The starting design is a 65-residue minibinder with two helices joined by an acidic stretch, and it has no well-defined position on its target, the bacterial enzyme 2-C-methyl-D-erythritol 2,4-cyclodiphosphate synthase. All structures and outcomes described here are computed, and none has been measured in the laboratory.

Target sequence: MVKGKHDNIKITRKEDLPGETVVGNGFDVHRLVEGRKLILCGVEIPYDLGLFGHSDADVAAHALMDSILGAMGMGDIGRHFPDNDDNYKNADSMKLLASVKEMADYQRIVNVDITIVAEKPKLMNYIDDMETNIAKALDISEDSVNIKATTTEGLGFIGNKEGIAALATCTIIK

Starting binder sequence: SIYDQIIKAFLQFAASVLAKFKEFAEDDDDDDDGDDDDEDDAIEMAYEILAIAAKTFLNVAKNNQ

A model of the two together, with the target as the first chain:
Amino acid sequence: MVKGKHDNIKITRKEDLPGETVVGNGFDVHRLVEGRKLILCGVEIPYDLGLFGHSDADVAAHALMDSILGAMGMGDIGRHFPDNDDNYKNADSMKLLASVKEMADYQRIVNVDITIVAEKPKLMNYIDDMETNIAKALDISEDSVNIKATTTEGLGFIGNKEGIAALATCTIIK
Amino acid sequence: SIYDQIIKAFLQFAASVLAKFKEFAEDDDDDDDGDDDDEDDAIEMAYEILAIAAKTFLNVAKNNQ
Repeated sequence: MVKGKHDNIKITRKEDLPGETVVGNGFDVHRLVEGRKLILCGVEIPYDLGLFGHSDADVAAHALMDSILGAMGMGDIGRHFPDNDDNYKNADSMKLLASVKEMADYQRIVNVDITIVAEKPKLMNYIDDMETNIAKALDISEDSVNIKATTTEGLGFIGNKEGIAALATCTIIK
Repeated sequence: SIYDQIIKAFLQFAASVLAKFKEFAEDDDDDDDGDDDDEDDAIEMAYEILAIAAKTFLNVAKNNQ
């Protein structure tokens, strides 16, 4: 509690206020190219191709960051981590995600839901590690993180193994 | 209401998907003979992604009843 002039005035902390529930969403897509590692939610996945981008191109982490920033009205990842800033070249997206958590100043994340849309590689064996990484970066329960993988059934550039997309939603108490 | 926010989020997401697919298609238009098959494939993929997203937003709505 603060002192002095506020002797008969309660100081209300953020966590004492009725939270506003907000929903954010993010969508991102990156090309698959030779010579890059494939990293999804901080997990390096064995594959011949990886995702192209200025950071480690973790498309699922980027979609999640956009969903958090969007829920909080803070724009998108490009406003906060510009491509022309050498500090973010080859940056670890799990560290960027932790930075978004700190800058967004929300009360708590209720739920995170991520869908990775990829024809190959198969991702089932890596989902638990992905959920652990996301839960750790956001300091939330693994039970609050849900990550799924699906295909486009062979359609378009994802079905042709030319790119991977991710979509994320989050429910946040602001 | 939370229900209004979920609807708004889905509509904003749909706009984002369409915008990104338009950018992706424009980057890939060199020396293509320009037939409708490539554009139709992009539209179909956008609808598939939106169908996946709709399931997600319905689950968010259900969990916040």

Each variant is made from the running best, initially the starting design, and is compared with it. Edited residues always belong to the binder.

The first variant, Phe21Tyr in helix 1, leaves predicted affinity about the same. The edit adds a hydroxyl to an aromatic ring, but neither version settles reliably on the target, so there are no contacts to compare.

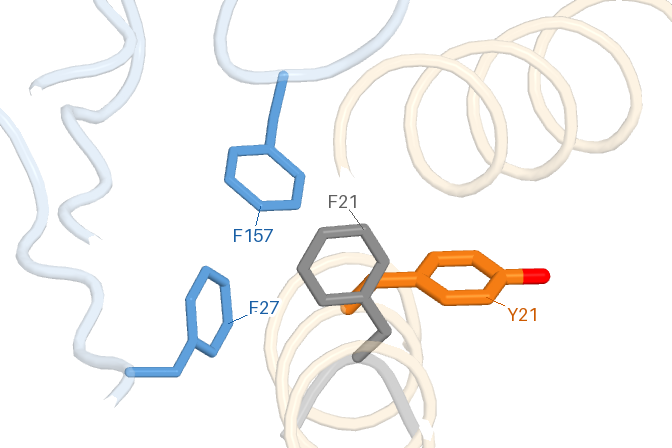
The Phe21Tyr edit with target Phe27 and Phe157, showing the old side chain in gray, the new one in orange and the target's residues in blue. Only one of the repeated predictions is pictured each time, with dashes for its possible hydrogen bonds; the description keeps to bonds found in a majority of the models.

Ile6Tyr, also in helix 1, ranks about level with the starting design. With a large aromatic side chain in place of a branched aliphatic one, the binder's placement remains uncertain.

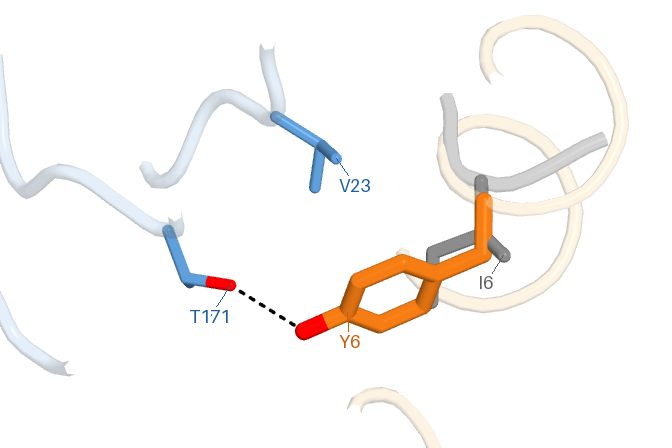
The Ile6Tyr edit with target Val23 and Thr171.

Ile49Asn and Ala53Phe, made together in helix 2, are predicted to weaken binding. One makes a hydrophobic position polar and the other adds considerable bulk a turn away. Without a dependable pose, the loss cannot be traced to either.

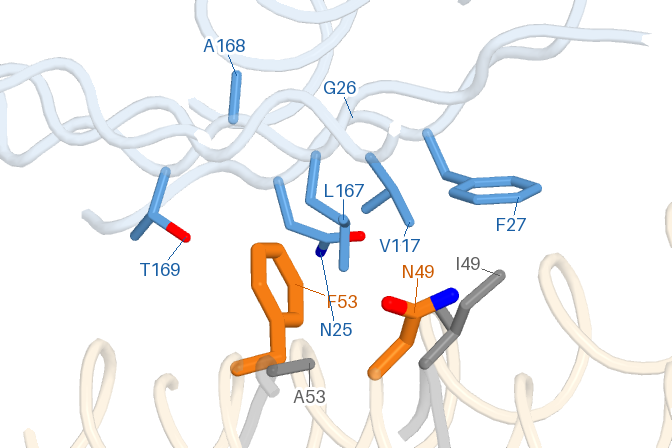
The Ile49Asn and Ala53Phe edits with target Asn25, Gly26, Phe27, Val117, Leu167, Ala168 and Thr169.

Pairing Gln5Asn with Ala9Ser makes little difference to predicted binding. The shorter amide and the added hydroxyl in helix 1 still yield no defined interface.

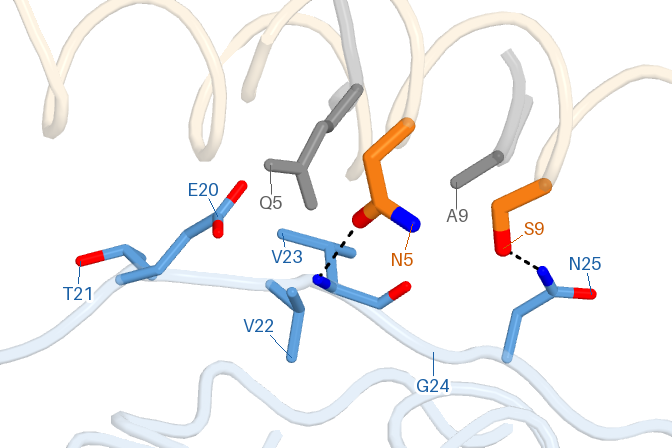
The Gln5Asn and Ala9Ser edits with target Glu20, Thr21, Val22, Val23, Gly24 and Asn25.

Phe24Leu likewise ranks about the same. This helix 1 position stays hydrophobic while losing its ring, and the binder is still not placed with any certainty. The starting design remains the running best.

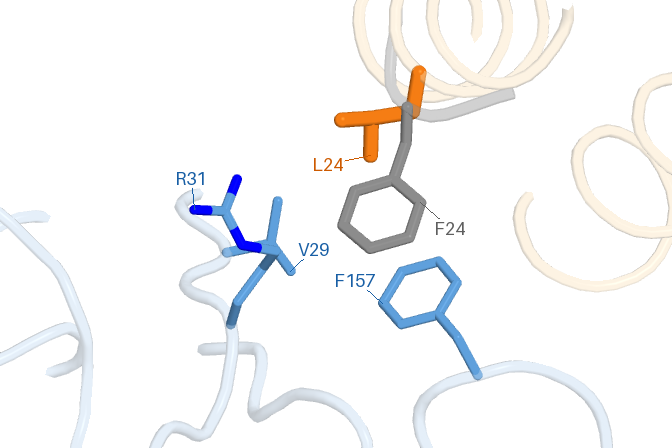
The Phe24Leu edit with target Val29, Arg31 and Phe157.

The combination of Ala9Asn and Met45Gln is predicted to stabilize the complex, and it becomes the running best. The binder now takes up a definite position. In helix 1, Asn9 hydrogen bonds to the backbone of Val23 in a target strand. In helix 2, Gln45 rests against target Gly156 and Ile158 and hydrogen bonds to the backbone of Phe157 and Ile158. Amide side chains can both donate and accept hydrogen bonds, so they suit exposed backbone in a way that alanine and methionine cannot. They plausibly anchor the two helices, although their separate contributions are unknown.

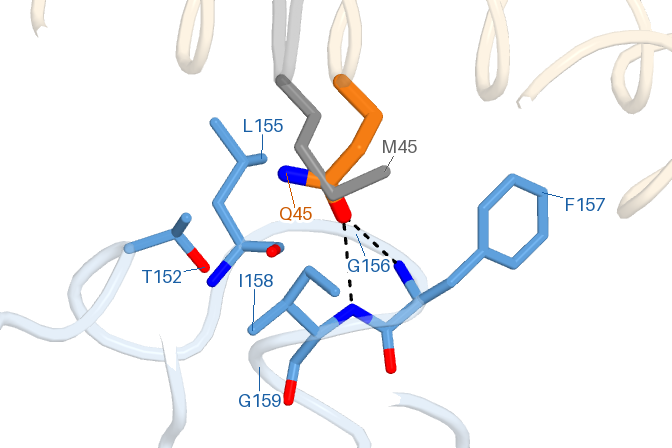
The Met45Gln edit with target Thr152, Leu155, Gly156, Phe157, Ile158 and Gly159.

On this new background, Ala53Val lowers predicted affinity. Ala53 in helix 2 only grazes target Leu167, and with valine the defined pose disappears. There may be little room for a larger side chain, and valine's branching close to the backbone is also less favorable in a helix.

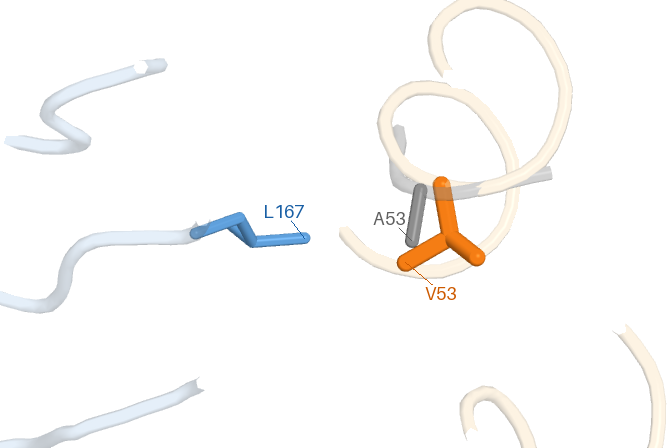
The Ala53Val edit with target Leu167.

The Ile52Thr variant is predicted to bind more weakly. Ile52 in helix 2 lies against Val117 on a target strand, whereas the threonine version has no reliable placement. A smaller, more polar side chain probably makes a poorer partner for that hydrophobic surface.

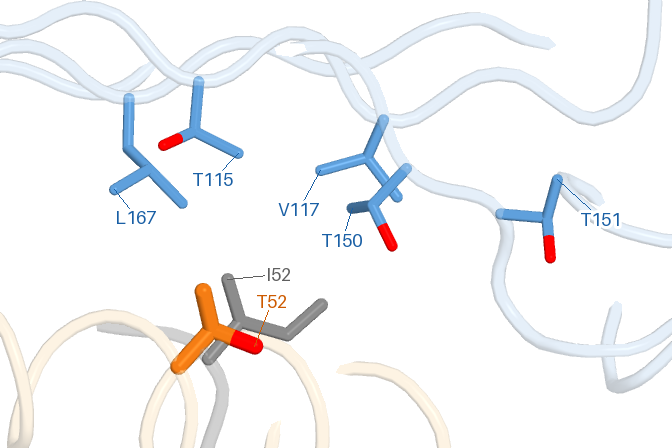
The Ile52Thr edit with target Thr115, Val117, Thr150, Thr151 and Leu167.

With Gln5His and Phe24Glu together, predicted affinity is far lower. In the running best, Gln5 touches target Val22 and hydrogen bonds to the backbone of Val23. At the other end of helix 1, Phe24 nestles among target Val29, Arg31, Phe157, Glu162 and Gly163, while its backbone hydrogen bonds to Arg31. The variant loses this pose. A carboxylate seems ill suited to a partly hydrophobic pocket that already includes a glutamate, but the histidine may share the blame.

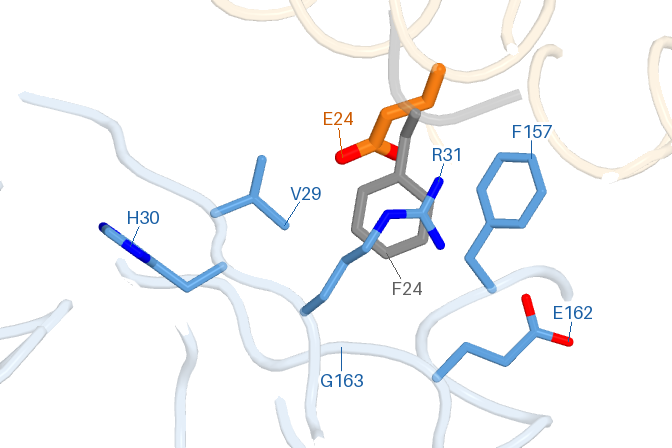
The Phe24Glu edit, laid onto the earlier design's pose, with target Val29, His30, Arg31, Phe157, Glu162 and Gly163.

Phe24Val combined with Glu48Asp ranks worse. Valine offers much less surface to the pocket that Phe24 fills, and aspartate shortens a helix 2 side chain that lies along target Thr152 and Leu155. Either edit could account for the binder's position becoming uncertain again.

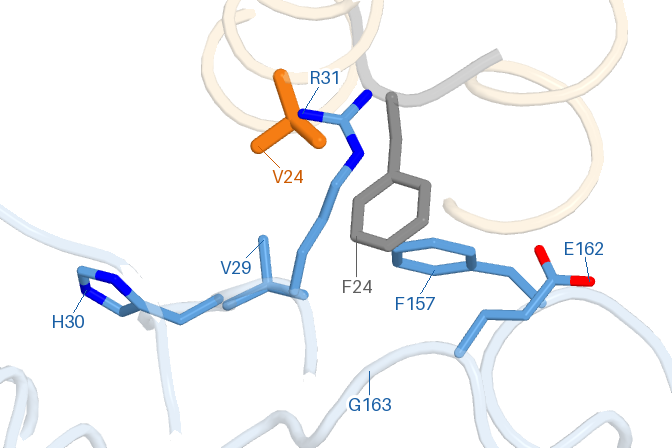
The Phe24Val edit with target Val29, His30, Arg31, Phe157, Glu162 and Gly163.

Phe24Leu, now made alone on the running best, is predicted to weaken binding. The pose is again lost, which suggests that the pocket between target Val29 and Phe157 needs the size or flatness of the ring as well as its hydrophobicity. The same edit was neutral in the starting design, presumably because there was no settled interface to damage.

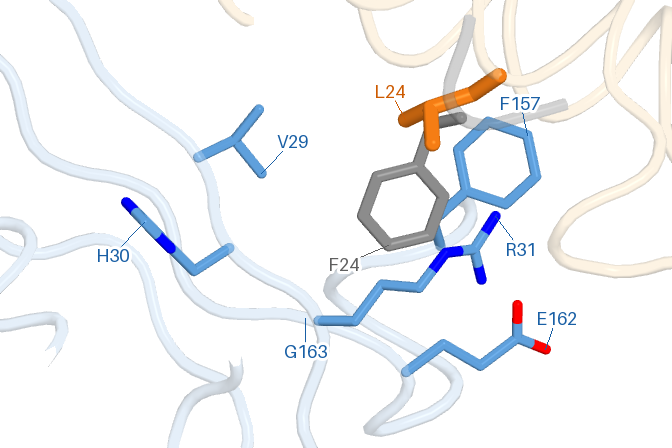
The Phe24Leu edit, laid onto the earlier design's pose, with target Val29, His30, Arg31, Phe157, Glu162 and Gly163.

Phe57Leu is predicted to strengthen binding and is carried forward in the running best. Phe57 in helix 2 presses on target Asn25, while leucine only brushes Val23, Asn25 and Thr169. These lighter contacts do not themselves explain the gain, though a smaller side chain may let the helices sit more comfortably on the target's strands.

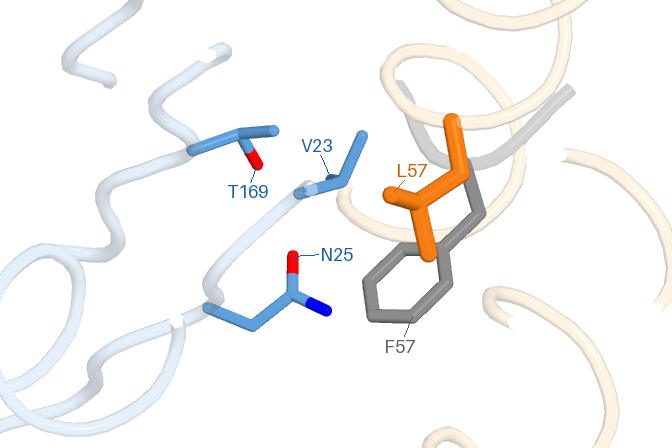
The Phe57Leu edit with target Val23, Asn25 and Thr169.

A variant with Asp41Glu and Ala53Leu, both in helix 2, has lower predicted affinity. Asp41 rests on target Phe157, which the longer glutamate hardly reaches. Leu53, by contrast, makes fuller contact with target Leu167 than alanine does, so added contact does not guarantee a better design. The edits are not separated here, but every variant that enlarges position 53 has ranked worse, consistent with a preference for a small residue.

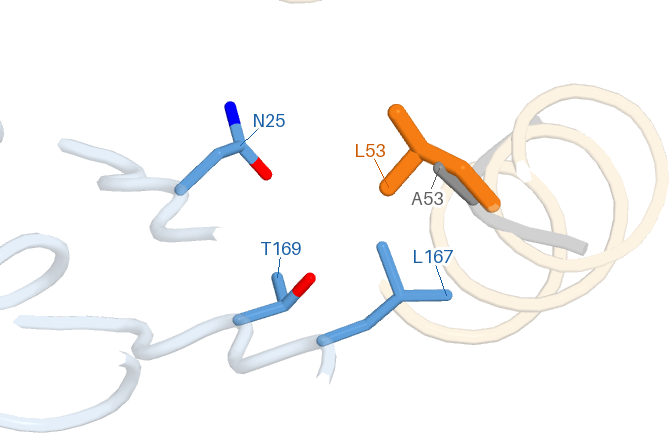
The Ala53Leu edit with target Asn25, Leu167 and Thr169.

Val60Leu is predicted to destabilize the complex substantially. Val60 in helix 2 lightly touches target Val23, Thr169 and Thr171. Leucine keeps only the faint threonine contacts, and the binder's Thr56, one turn away, no longer rests on Thr169. The longer side chain may prop this end of the helix away from the target, although the visible changes are modest for so large a loss.

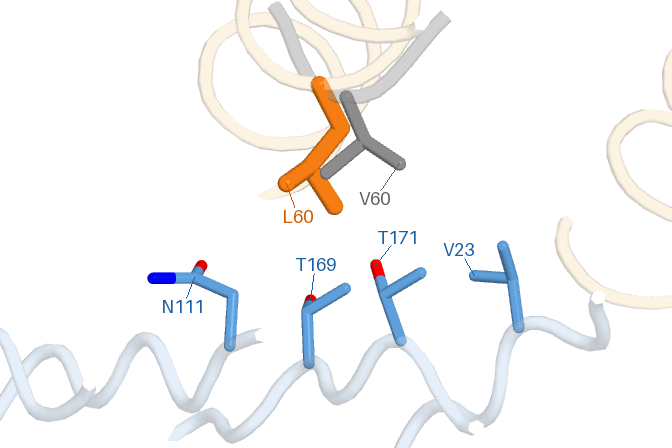
The Val60Leu edit with target Val23, Asn111, Thr169 and Thr171.

The Phe13Tyr variant is predicted to bind far more tightly and takes over as the running best. Phe13, in the middle of helix 1, lies across target Asn25, Gly26 and Phe27. Tyrosine keeps the contacts with Asn25 and Phe27, reaches Leu167, and forms hydrogen bonds to Thr169 and the backbone of Ala168. The ring thus appears to deliver a hydroxyl to polar partners that phenylalanine cannot use. Nearby, the binder's Gln5 gains packing against target Val23 and its Asn9 against Val23 and Gly24, while its Ile49 loses touch with Val117.

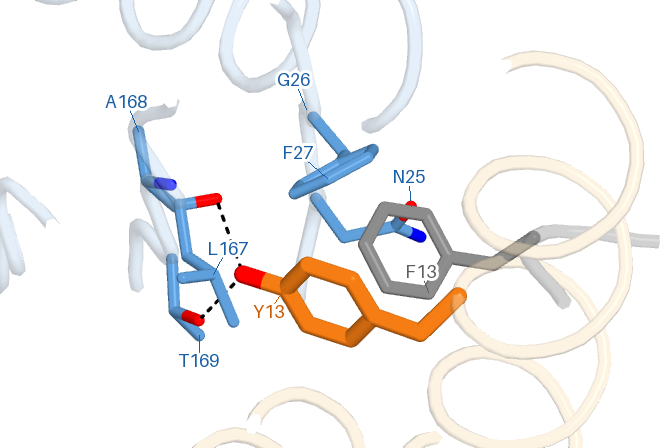
The Phe13Tyr edit with target Asn25, Gly26, Phe27, Leu167, Ala168 and Thr169.

Tyr13Ser ranks worse than the new running best. Serine hydrogen bonds to target Asn25, but the ring's packing and the bonds to Ala168 and Thr169 are gone. Elsewhere, the binder's Gln12 loses its hydrogen bond to target Asn25, its Phe21 shifts from Phe157 to Ile158, and its Asp27 loses a salt bridge with Arg31. New contacts made by the binder's Asn9 and Lys20 do not compensate. A hydroxyl evidently needs the length and surface of the ring to be as useful here.

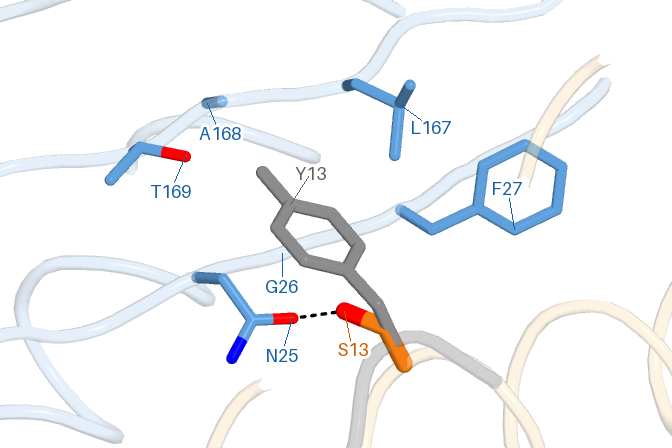
The Tyr13Ser edit with target Asn25, Gly26, Phe27, Leu167, Ala168 and Thr169.

When Gln5Asn accompanies Tyr13Ser, predicted affinity falls far below that of the running best. Ser13 again bonds only to target Asn25. Asn5 still touches target Val22 and Val23 but lacks glutamine's hydrogen bond to the Val23 backbone, and the binder's Asn9 and Gln12 each lose a hydrogen bond to Asn25. New packing by the binder's Ile2, Ile6 and Ile49 does not offset this. Since the drop exceeds that for Tyr13Ser alone, glutamine's extra reach probably matters once the binder has a settled pose.

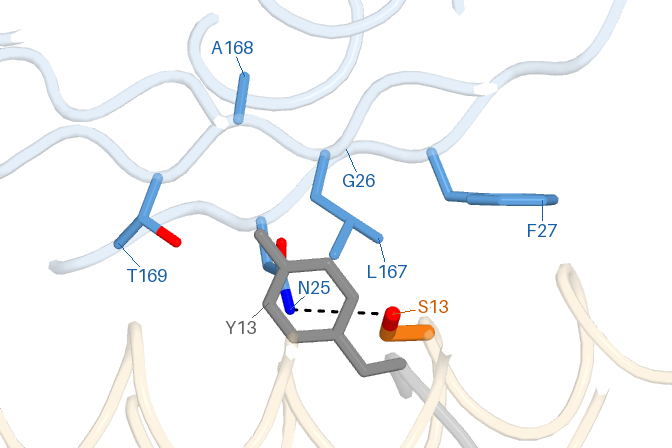
The Tyr13Ser edit with target Asn25, Gly26, Phe27, Leu167, Ala168 and Thr169.

The best design overall carries Ala9Asn, Phe13Tyr, Met45Gln and Phe57Leu. It ranks far better than the starting design and has a confidently predicted interface.

Final binder sequence: SIYDQIIKNFLQYAASVLAKFKEFAEDDDDDDDGDDDDEDDAIEQAYEILAIAAKTLLNVAKNNQ

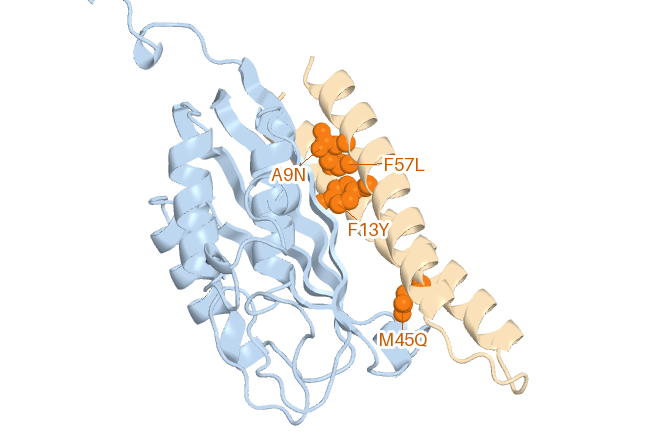
The whole final complex, with the target in pale blue, the binder in pale orange and the side chains that differ from the start as orange spheres.

For this target, the predictions favor a first helix that runs along the strand from Val22 to Arg31, with polar side chains at one end and aromatic rings further along. The binder's Gln5 and Asn9 supply amides for the target's backbone, and its Gln12 bonds to target Asn25. Position 13 does best as tyrosine, combining packing on target Phe27 and Leu167 with hydrogen bonds to Ala168 and Thr169. Position 24 does best as phenylalanine, in the pocket by target Val29 and Phe157. The binder's Val17 and Phe21 help cover target Phe27, and its Lys20 and Asp27 form salt bridges with target Asp28 and Arg31, although these roles rest on the modelled structure alone.

On the second helix, the predictions favor glutamine at position 45, where it bonds to target Thr152 and the backbone of Leu155 and Ile158, and hydrophobic isoleucines at 49 and 52. Side chains further along do better when modest in size, with alanine at 53, leucine at 57 and valine at 60. The changes to avoid are removing the ring at 13 or 24, making 52 smaller and polar, enlarging 53 or 60, and probably shortening the amide at 5.